Side-chain swaps in a minibinder against bacterial RNA polymerase subunit sigma-24

Target, sigma-24 (possibly a single domain): MSLDAGAIERLYRSHGHIVLRRARALLGSEEDAQEALQEVFASLLRAPHSLRNATSVVGWLYQSTTHFCLNQLRNRRTGARLLQSSVAPAPAPAHVAGRGGEVLAELRRVLSRLPADVAAATVYHHLDGMTHAEVAGLLGCSRRKVGYLLERAQRSLALLEQSA

Starting binder: RFRFRVDGGNGEETLRRIRELTFDYRERIEEKREEIEEDGDDDGEEELAELEREYFELLLEFFRVYDELNA

Modelled complex:
């Protein structure tokens, strides 16, 4: 389905909070989450045909948001050259109750070290409660591929935790 | 599999309980790693993998509960 700008604006008003919620959780920063919201909808404005006829728009938003945020986490890790020395904000995640901020930070570090498709499958299956079939539909791959992605996540985590 | 219910306004308690479990698992994992490194225990490797899998699920479950409370 190809959306015009008016439909995209309505979608932003009706579903932007879903994008923002997911982005806050994955990125741990309101500023980064707002950037994700803007970029997800900007990308849809730039390429409205990316939905390719009557696909689930909500599903696309979820996938786009999750992939954008996971790529951001990966970029933070590999973009260490930016040093974050110019960053003065409160510790991420700023909206956690404070009793579990290190748990979320650890999960974000783990996710940031996974390949993008592996991390996305993990989030959809374990956090959103999607079946392998549902994740496969959302990612555009086979159920068997989802099984492999989830297995790779477990193996990669064991290696990364050992190094950390 | 770890699946904590977030109903009846007990979300903060649930987060606290999951966090405590993650600390317990971290300690058990580190202890098992040291045992394996010192003794070369192949059966310990399987136990370690299971602990790490459960720890990962606890991290994910913490995120899920946190996300639901902030919905």
């Amino acid at each position: 389905m190809s959306l015009d700008a008016g439909a995209i604006e309505r979608l932003y008003r009706s579903h932007g909070h879903i994008v923002l919620r997911r982005a806050r959780a994955l990125l741990g920063s309101e500023e980064d989450a707002q950037e994700a919201l803007q970029e997800v909808f900007a990308s849809l404005l730039r390429a409205p045909h990316s939905l390719r006829n009557a696909t689930s728009v909500v599903g696309w938003l979820y996938q786009s948001t999750t992939h954008f945020c996971l790529n951001q986490l990966r970029n933070r890790r590999t973009g260490a050259r930016l040093l974050q020395s110019s960053v003065a904000p409160a510790p991420a995640p700023a909206h956690v109750a404070g009793r579990g901020g290190e748990v979320l930070a650890e999960l974000r570090r783990v996710l940031s070290r996974l390949p993008a498709d592996v991390a996305a499958a993990t989030v959809y299956h374990h956090l959103d409660g999607m079946t392998h079939a549902e994740v496969a539909g959302l990612l555009g791959c086979s159920r068997r591929k989802v099984g492999y992605l989830l297995e790779r996540a477990q193996r990669s985590l064991a290696l990364l935790e050992q190094s950390a | 599999r770890f699946r904590f219910r977030v109903d009846g306004g007990n979300g903060e308690e649930t987060l606290r309980r999951i966090r405590e479990l993650t600390f317990d698992y971290r300690e058990r994992i580190e202890e098992k790693r040291e045992e394996i490194e010192e003794d070369g225990d192949d059966d310990g490797e399987e136990e370690l993998a299971e602990l790490e899998r459960e720890y990962f699920e606890l991290l994910l479950e913490f995120f899920r509960v946190y996300d639901e409370l902030n919905a």

The site is mostly helical. Target Val103, Leu104, Leu107 and Leu127 form a nonpolar patch, with Ala153, Leu157 and Ala158 nearby and charges supplied by Arg21, Arg22, Arg99, Glu102, Glu106 and Glu161. The binder lays its second helix along this surface, while its first helix reaches the region around target Arg99. All structures and binding outcomes here are predicted, not measured. Each design is built on the best one so far, the template, and residues belong to the binder unless assigned to the target.

Design 1 is E12K+R19H+E52M. Glu12 makes a salt bridge with target Arg99, Arg19 rests on target Val103, and Glu52 touches target Ala158. Predicted engagement of the target wanes, so the template stays. His19 hydrogen-bonds to the backbone of target Arg99 and Met52 reaches target Gln162, but Lys12 finds no steady partner and Phe23 leaves target Glu102. Losing the salt bridge may outweigh the new contacts.

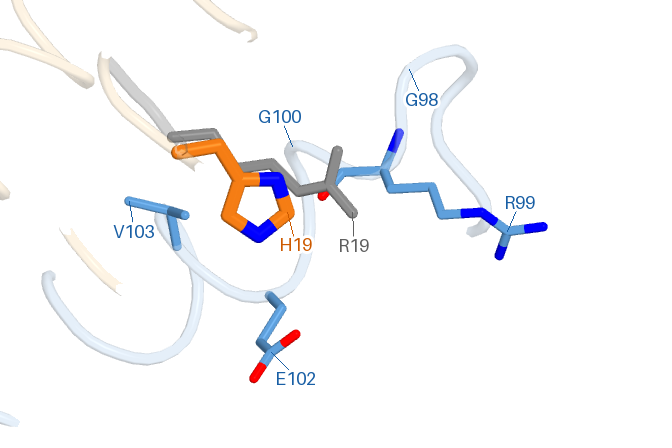
R19H near target Arg99 and Val103, with the old side chain gray, the new one orange and target residues blue. Throughout, dashed lines are the polar contacts of just the one model drawn; some don't hold up in repeat predictions, and the text doesn't count them.

Design 2 is R19K+L59F+F62W. Arg19 touches target Val103, Leu59 lies against target Glu106 and Leu107, and Phe62 covers target Gly100, Val103 and Leu104. I'd call this a heavy loser for predicted binding. No reliable pose emerges, so I can only suspect that two larger side chains crowd the target helix.

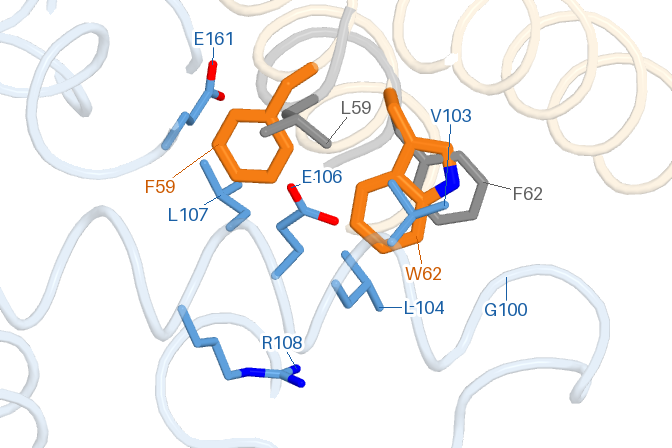
L59F+F62W overlaid on the template's pose, by target Val103, Leu104 and Leu107.

Design 3 is F23Y+F56V. Phe23 meets target Glu102, and Phe56 spans target Val110, Thr122 and Leu157. Engineered into the template, these swaps loosen modelled binding. The binder's placement becomes uncertain. Valine is short and a poorer helix former, which could matter at 56, though the added hydroxyl at 23 may contribute.

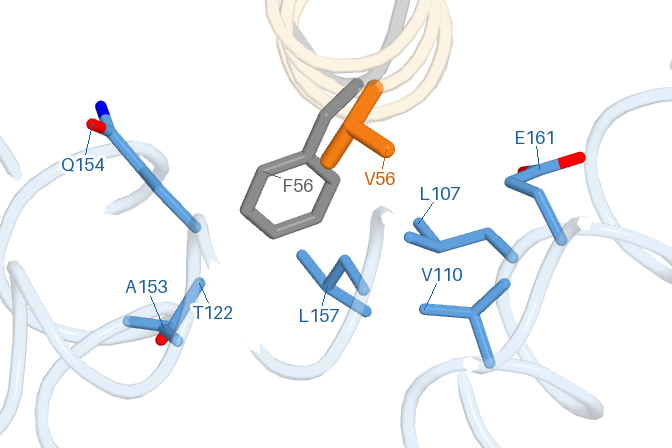
F56V among target Val110, Thr122 and Leu157.

Design 4 is F63S+Y66L. Phe63 sits among target Ala25, Leu26, Leu104, Leu107 and Leu127, while Tyr66 touches target Val96 and Leu104. The computed binding verdict is much worse, with no dependable pose. Removing both rings together probably strips away too much packing, but their shares cannot be separated.

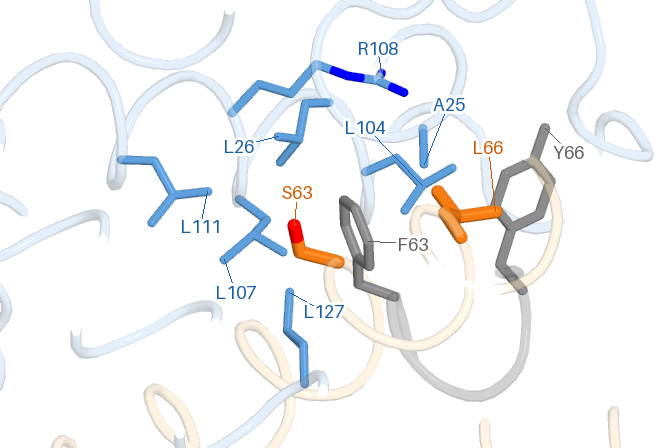
F63S+Y66L overlaid on the template's pose, by target Ala25, Leu104 and Leu127.

Design 5 is E12L+F63Y. Glu12 pairs with target Arg99, and Phe63 faces the target's cluster of leucines. Following these swaps, the binder is predicted to bind far more weakly, and it cannot be placed with confidence. A hydroxyl among leucines could be costly, as could giving up the salt bridge.

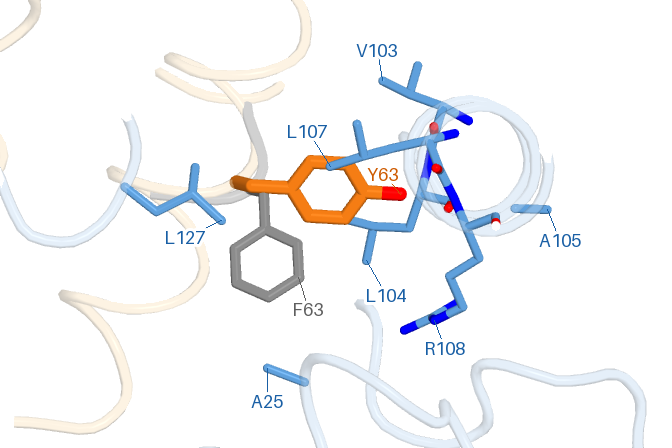
F63Y overlaid on the template's pose, by target Leu104, Leu107 and Leu127.

Design 6 is T22S+L60A. Thr22 grazes target Val103, whereas Leu60 nestles against target Leu107, Thr122, His126 and Leu127. Following the swaps, the modelled complex is less stable and its geometry unclear. I suspect L60A, because a methyl group cannot fill the space that leucine occupies.

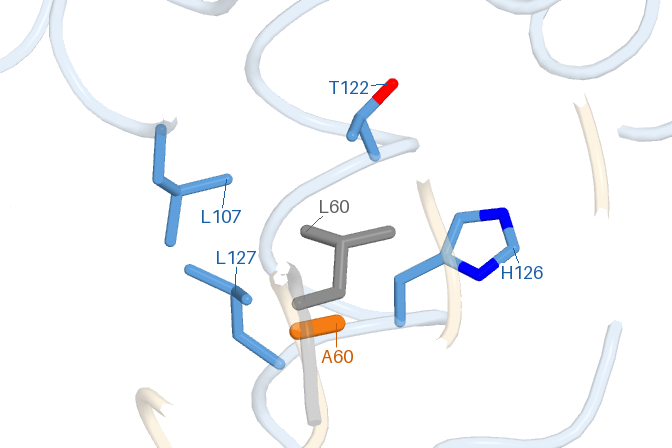
L60A beside target Leu107, Thr122, His126 and Leu127.

Design 7 is E37A+F56L+D67E. Glu37 has no steady target contact, Phe56 spans target Val110, Thr122 and Leu157, and Asp67 pairs with target Arg21. Predicted engagement intensifies, and this becomes the template. Leu56 settles on target Ala153 and Leu157. Glu67 lies along target Arg21 and Arg22, forming a salt bridge with the latter. Glu57 also gains target His126, though some packing elsewhere is lost. The longer acid's reach and leucine's fit are both plausible causes.

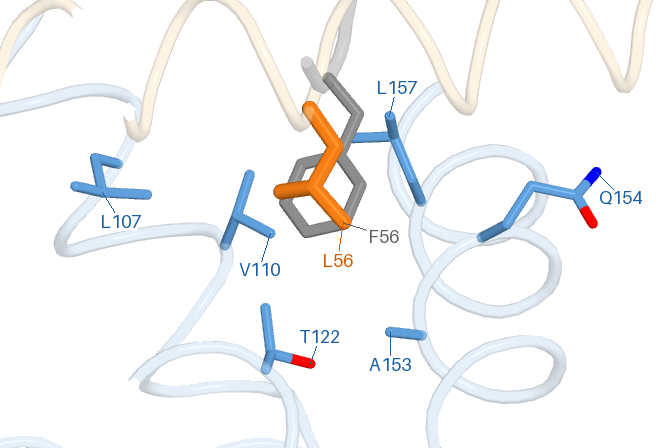
F56L near target Val110, Ala153 and Leu157.

Design 8 is R33E+L59Y. Arg33 brushes target Leu157, Ala158 and Glu161, and Leu59 rests on target Glu106 and Leu107. I'd call the pair a big loser for predicted binding, and it yields no trustworthy pose. Tyrosine may be too bulky at 59, while Glu33 could repel target Glu161.

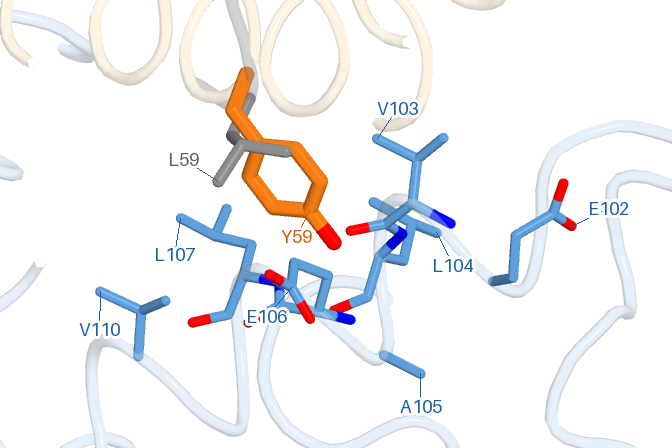
L59Y overlaid on the template's pose, by target Glu106 and Leu107.

Design 9 is Y55R+E57S+Y66P. Tyr55 hydrogen-bonds to target Glu106, Glu57 touches target His126, and Tyr66 leans on target Leu104. Built into the template, the swaps greatly loosen computed binding and leave the pose unresolved. Proline, lacking a backbone NH, probably disturbs the second helix, although the other swaps also alter contacting residues.

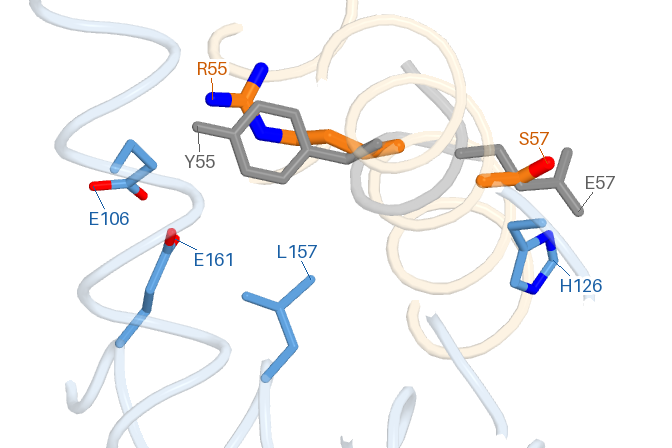
Y55R+E57S overlaid on the template's pose, by target Glu106 and His126.

Design 10 is T22V+E52L+E57Q. Thr22 skims target Val103, Glu52 lies on target Leu157 and Ala158, and Glu57 meets target His126. The predicted binding verdict is about steady, and the template is kept. Val22 now sits against target Val103 and Phe23 regains target Glu102, while Leu52 and Gln57 keep the old partners. The extra nonpolar surface apparently buys little.

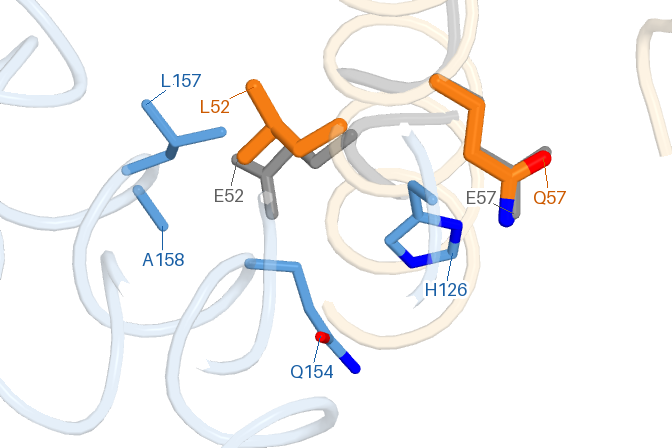
E52L+E57Q near target His126, Leu157 and Ala158.

Design 11 is L59H+L60H+E67W. Both leucines touch target Leu107, among other residues, and Glu67 pairs with target Arg22. Following these swaps, the binder is expected to bind much more weakly. No convincing arrangement appears. Polar rings probably suit the nonpolar patch poorly, and tryptophan cannot keep the salt bridge.

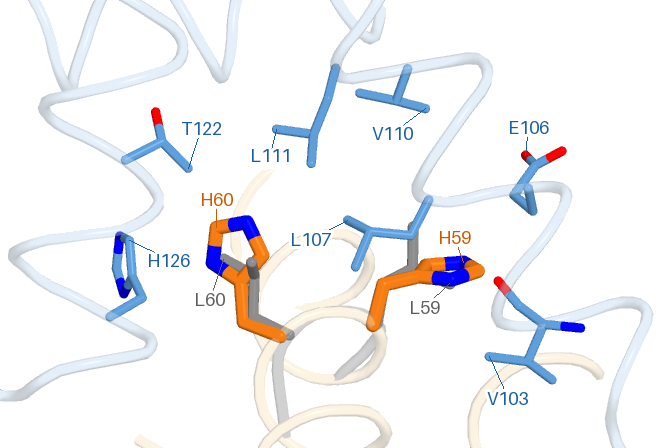
L59H+L60H overlaid on the template's pose, by target Leu107, Thr122 and His126.

Design 12 is R19I+F62Y. In this template Arg19 pairs with target Glu102 and touches target Val103, and Phe62 covers target Gly100, Val103 and Leu104. Following the swaps, the predicted complex is more stable, and both are carried forward. Ile19 spreads over target Val96, Arg99, Gly100 and Val103, while Tyr62 keeps the ring's contacts. Thr22 and Phe23 gain packing on target Val103 and Arg99, respectively. Better seating of the first helix may more than repay the lost salt bridge.

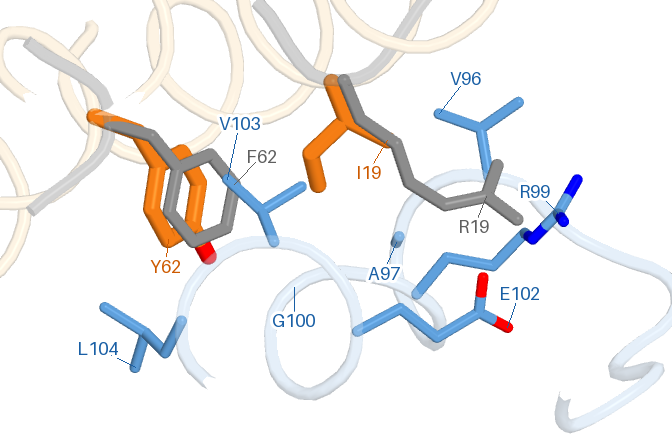
R19I+F62Y beside target Val96, Arg99, Gly100, Val103 and Leu104.

Design 13 is Y62L+F63W+A71E. Tyr62 covers target Gly100, Val103 and Leu104, Phe63 fills the target's leucine cluster, and Ala71 just reaches target Arg21. Modelled engagement wanes sharply, leaving no credible pose. Tryptophan may overfill the cluster, and leucine may cover target Gly100 less well than a flat ring does.

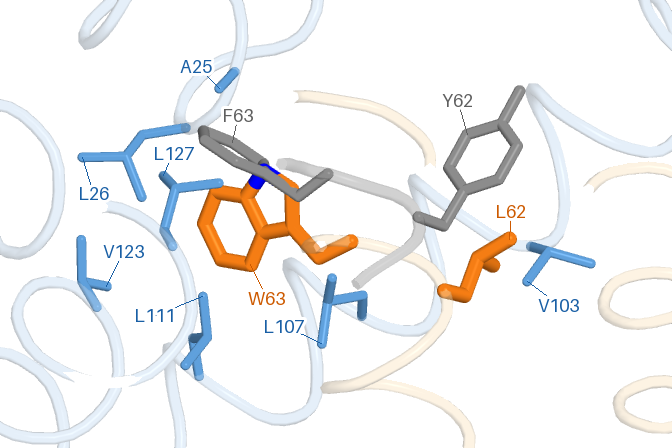
Y62L+F63W near target Ala25, Val103, Leu107 and Leu127.

Design 14 is L59W+Y62T+E67Y. Leu59 touches target Glu106 and Leu107, Tyr62 lies over target Gly100 and its neighbours, and Glu67 engages target Arg21 and Arg22. I'd call this a severe loser for computed binding. Without a firm pose, bulk at 59, lost coverage at 62 and lost charge at 67 all remain candidates.

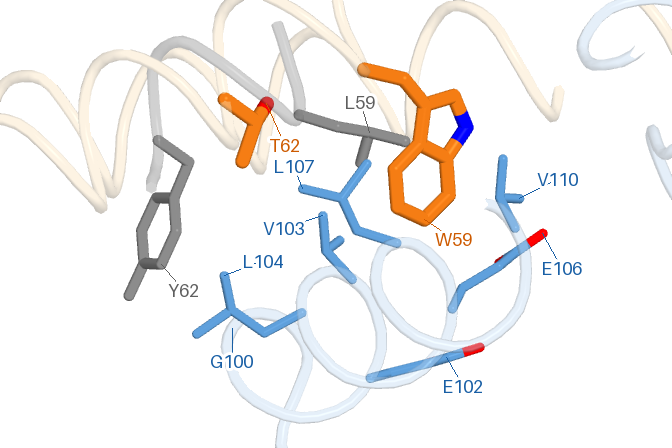
L59W+Y62T beside target Gly100, Val103, Glu106 and Leu107.

Design 15 is R33K+R53K+L56H. Arg33 forms a salt bridge with target Glu161, Arg53 lies on target Gln154, and Leu56 touches target Ala153. Introduced into the template, these swaps drastically loosen predicted binding, and the docking is uncertain. Since the lysines preserve charge, I lean toward polar His56 as the cause, though arginine's reach may matter too.

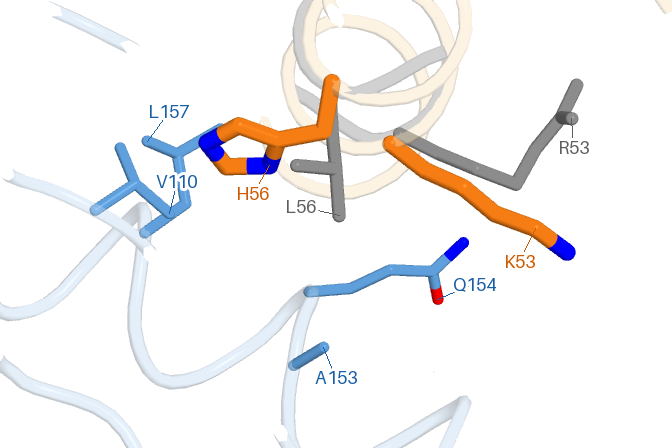
R53K+L56H overlaid on the template's pose, by target Ala153, Gln154 and Leu157.

Design 16 is I19H+F23W+Y62M. Ile19 and Tyr62 share target Gly100 and Val103, and Phe23 meets target Arg99 and Glu102. The modelled binding verdict is far worse, with no well-defined complex. All three positions face one stretch of the target, so the swaps probably spoil a shared fit.

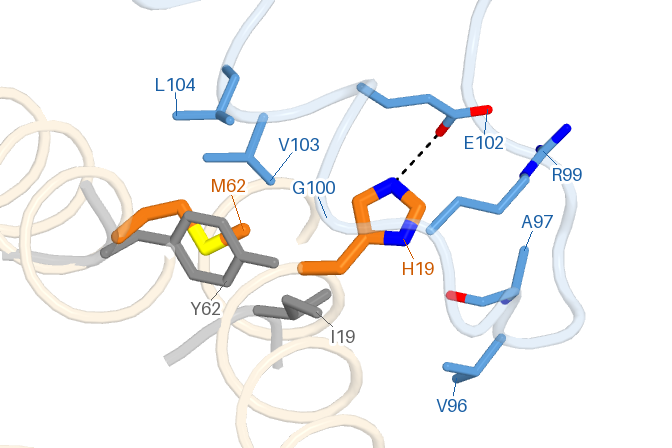
I19H+Y62M near target Arg99, Gly100 and Val103.

Design 17 is E20D+E54D+F63S. Glu20 touches target Val96, Glu54 has no steady target partner, and Phe63 contacts target Arg22, Ala25 and the leucine cluster. Following these swaps, the binder is predicted to bind more strongly, and it becomes the template. Asp20 forms a salt bridge with target Arg99, Ile19 leaves target Val96, and Ser63 only grazes the cluster. The new bridge may help, but the contacts don't explain why losing the ring is tolerated. Design 4 also carries F63S, so keeping Tyr66, or the swaps adopted since, may make the difference.

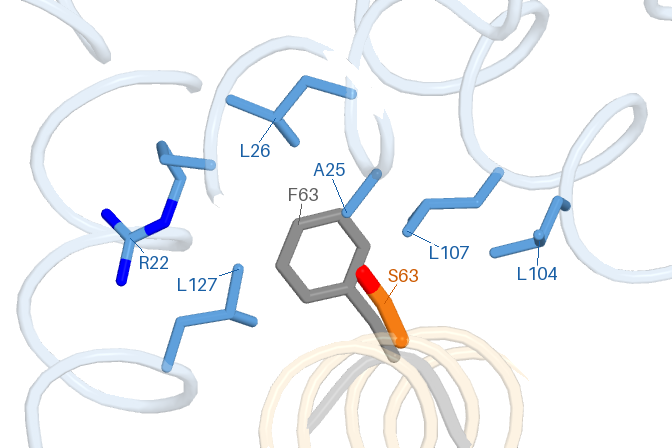
F63S among target Ala25, Leu104, Leu107 and Leu127.

Design 18 is T22V+E46A+E52L. Thr22 touches target Val103, Glu46 makes no lasting target contact, and Glu52 rests on target Leu157 and Ala158. Following the swaps, the computed complex is less stable, so they are dropped. Val22 and Leu52 keep the same partners, but contacts shift elsewhere: Leu56 trades target Ala153 for Thr122, Tyr66 leaves target Ala25, and Glu67 leaves target Arg21. Arg33 and Glu57 gain contacts, so the cause is unclear. T22V and E52L also appear in the neutral design 10, which points to context or E46A.

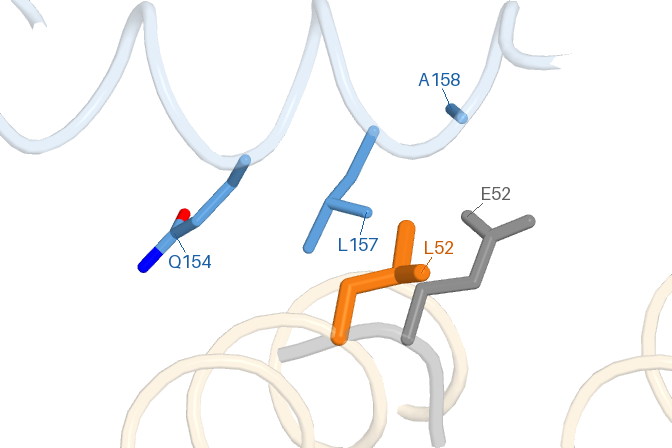
E52L beside target Gln154, Leu157 and Ala158.

The overall best is design 17, which carries R19I+E20D+E37A+E54D+F56L+F62Y+F63S+D67E. It has a confidently modelled interface and is predicted to bind far better than the starting binder.

Final binder: RFRFRVDGGNGEETLRRIIDLTFDYRERIEEKREEIAEDGDDDGEEELAELERDYLELLLEYSRVYEELNA

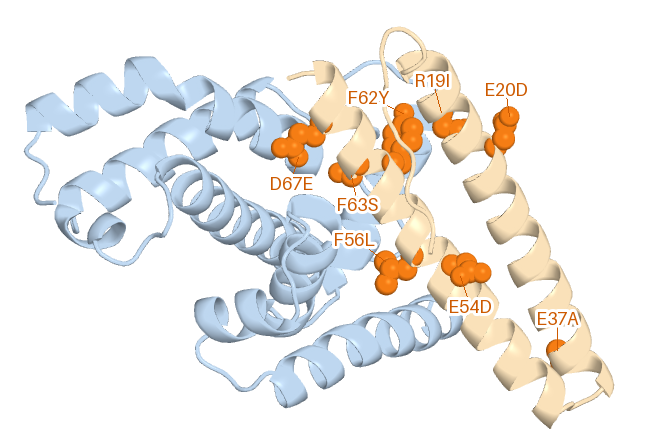
The final complex, with the target pale blue, the binder pale orange and side chains that differ from the start as orange spheres.

The predictions favor a nonpolar core on the binder's second helix: leucines at 56, 59 and 60 against target Ala153, Leu107 and Thr122, and tyrosine or phenylalanine at 62 over target Gly100, Val103 and Leu104. Tyr66 extends that surface, and isoleucine at 19 adds packing from the first helix. Position 63, despite its extensive starting contacts, can be serine in the final setting.

Around the core, the predictions favor matched polar partners: Asp20 for target Arg99, Glu67 for target Arg22, Arg33 for target Glu161, Arg53 for target Gln154 and Tyr55 for target Glu106. Because the swaps come in groups, each preference is an inference. With that caution, the predictions argue against rings at 59, alanine or histidine at 60, valine or histidine at 56, tryptophan or nonaromatic residues at 62, anything larger than phenylalanine at 63, and proline at 66.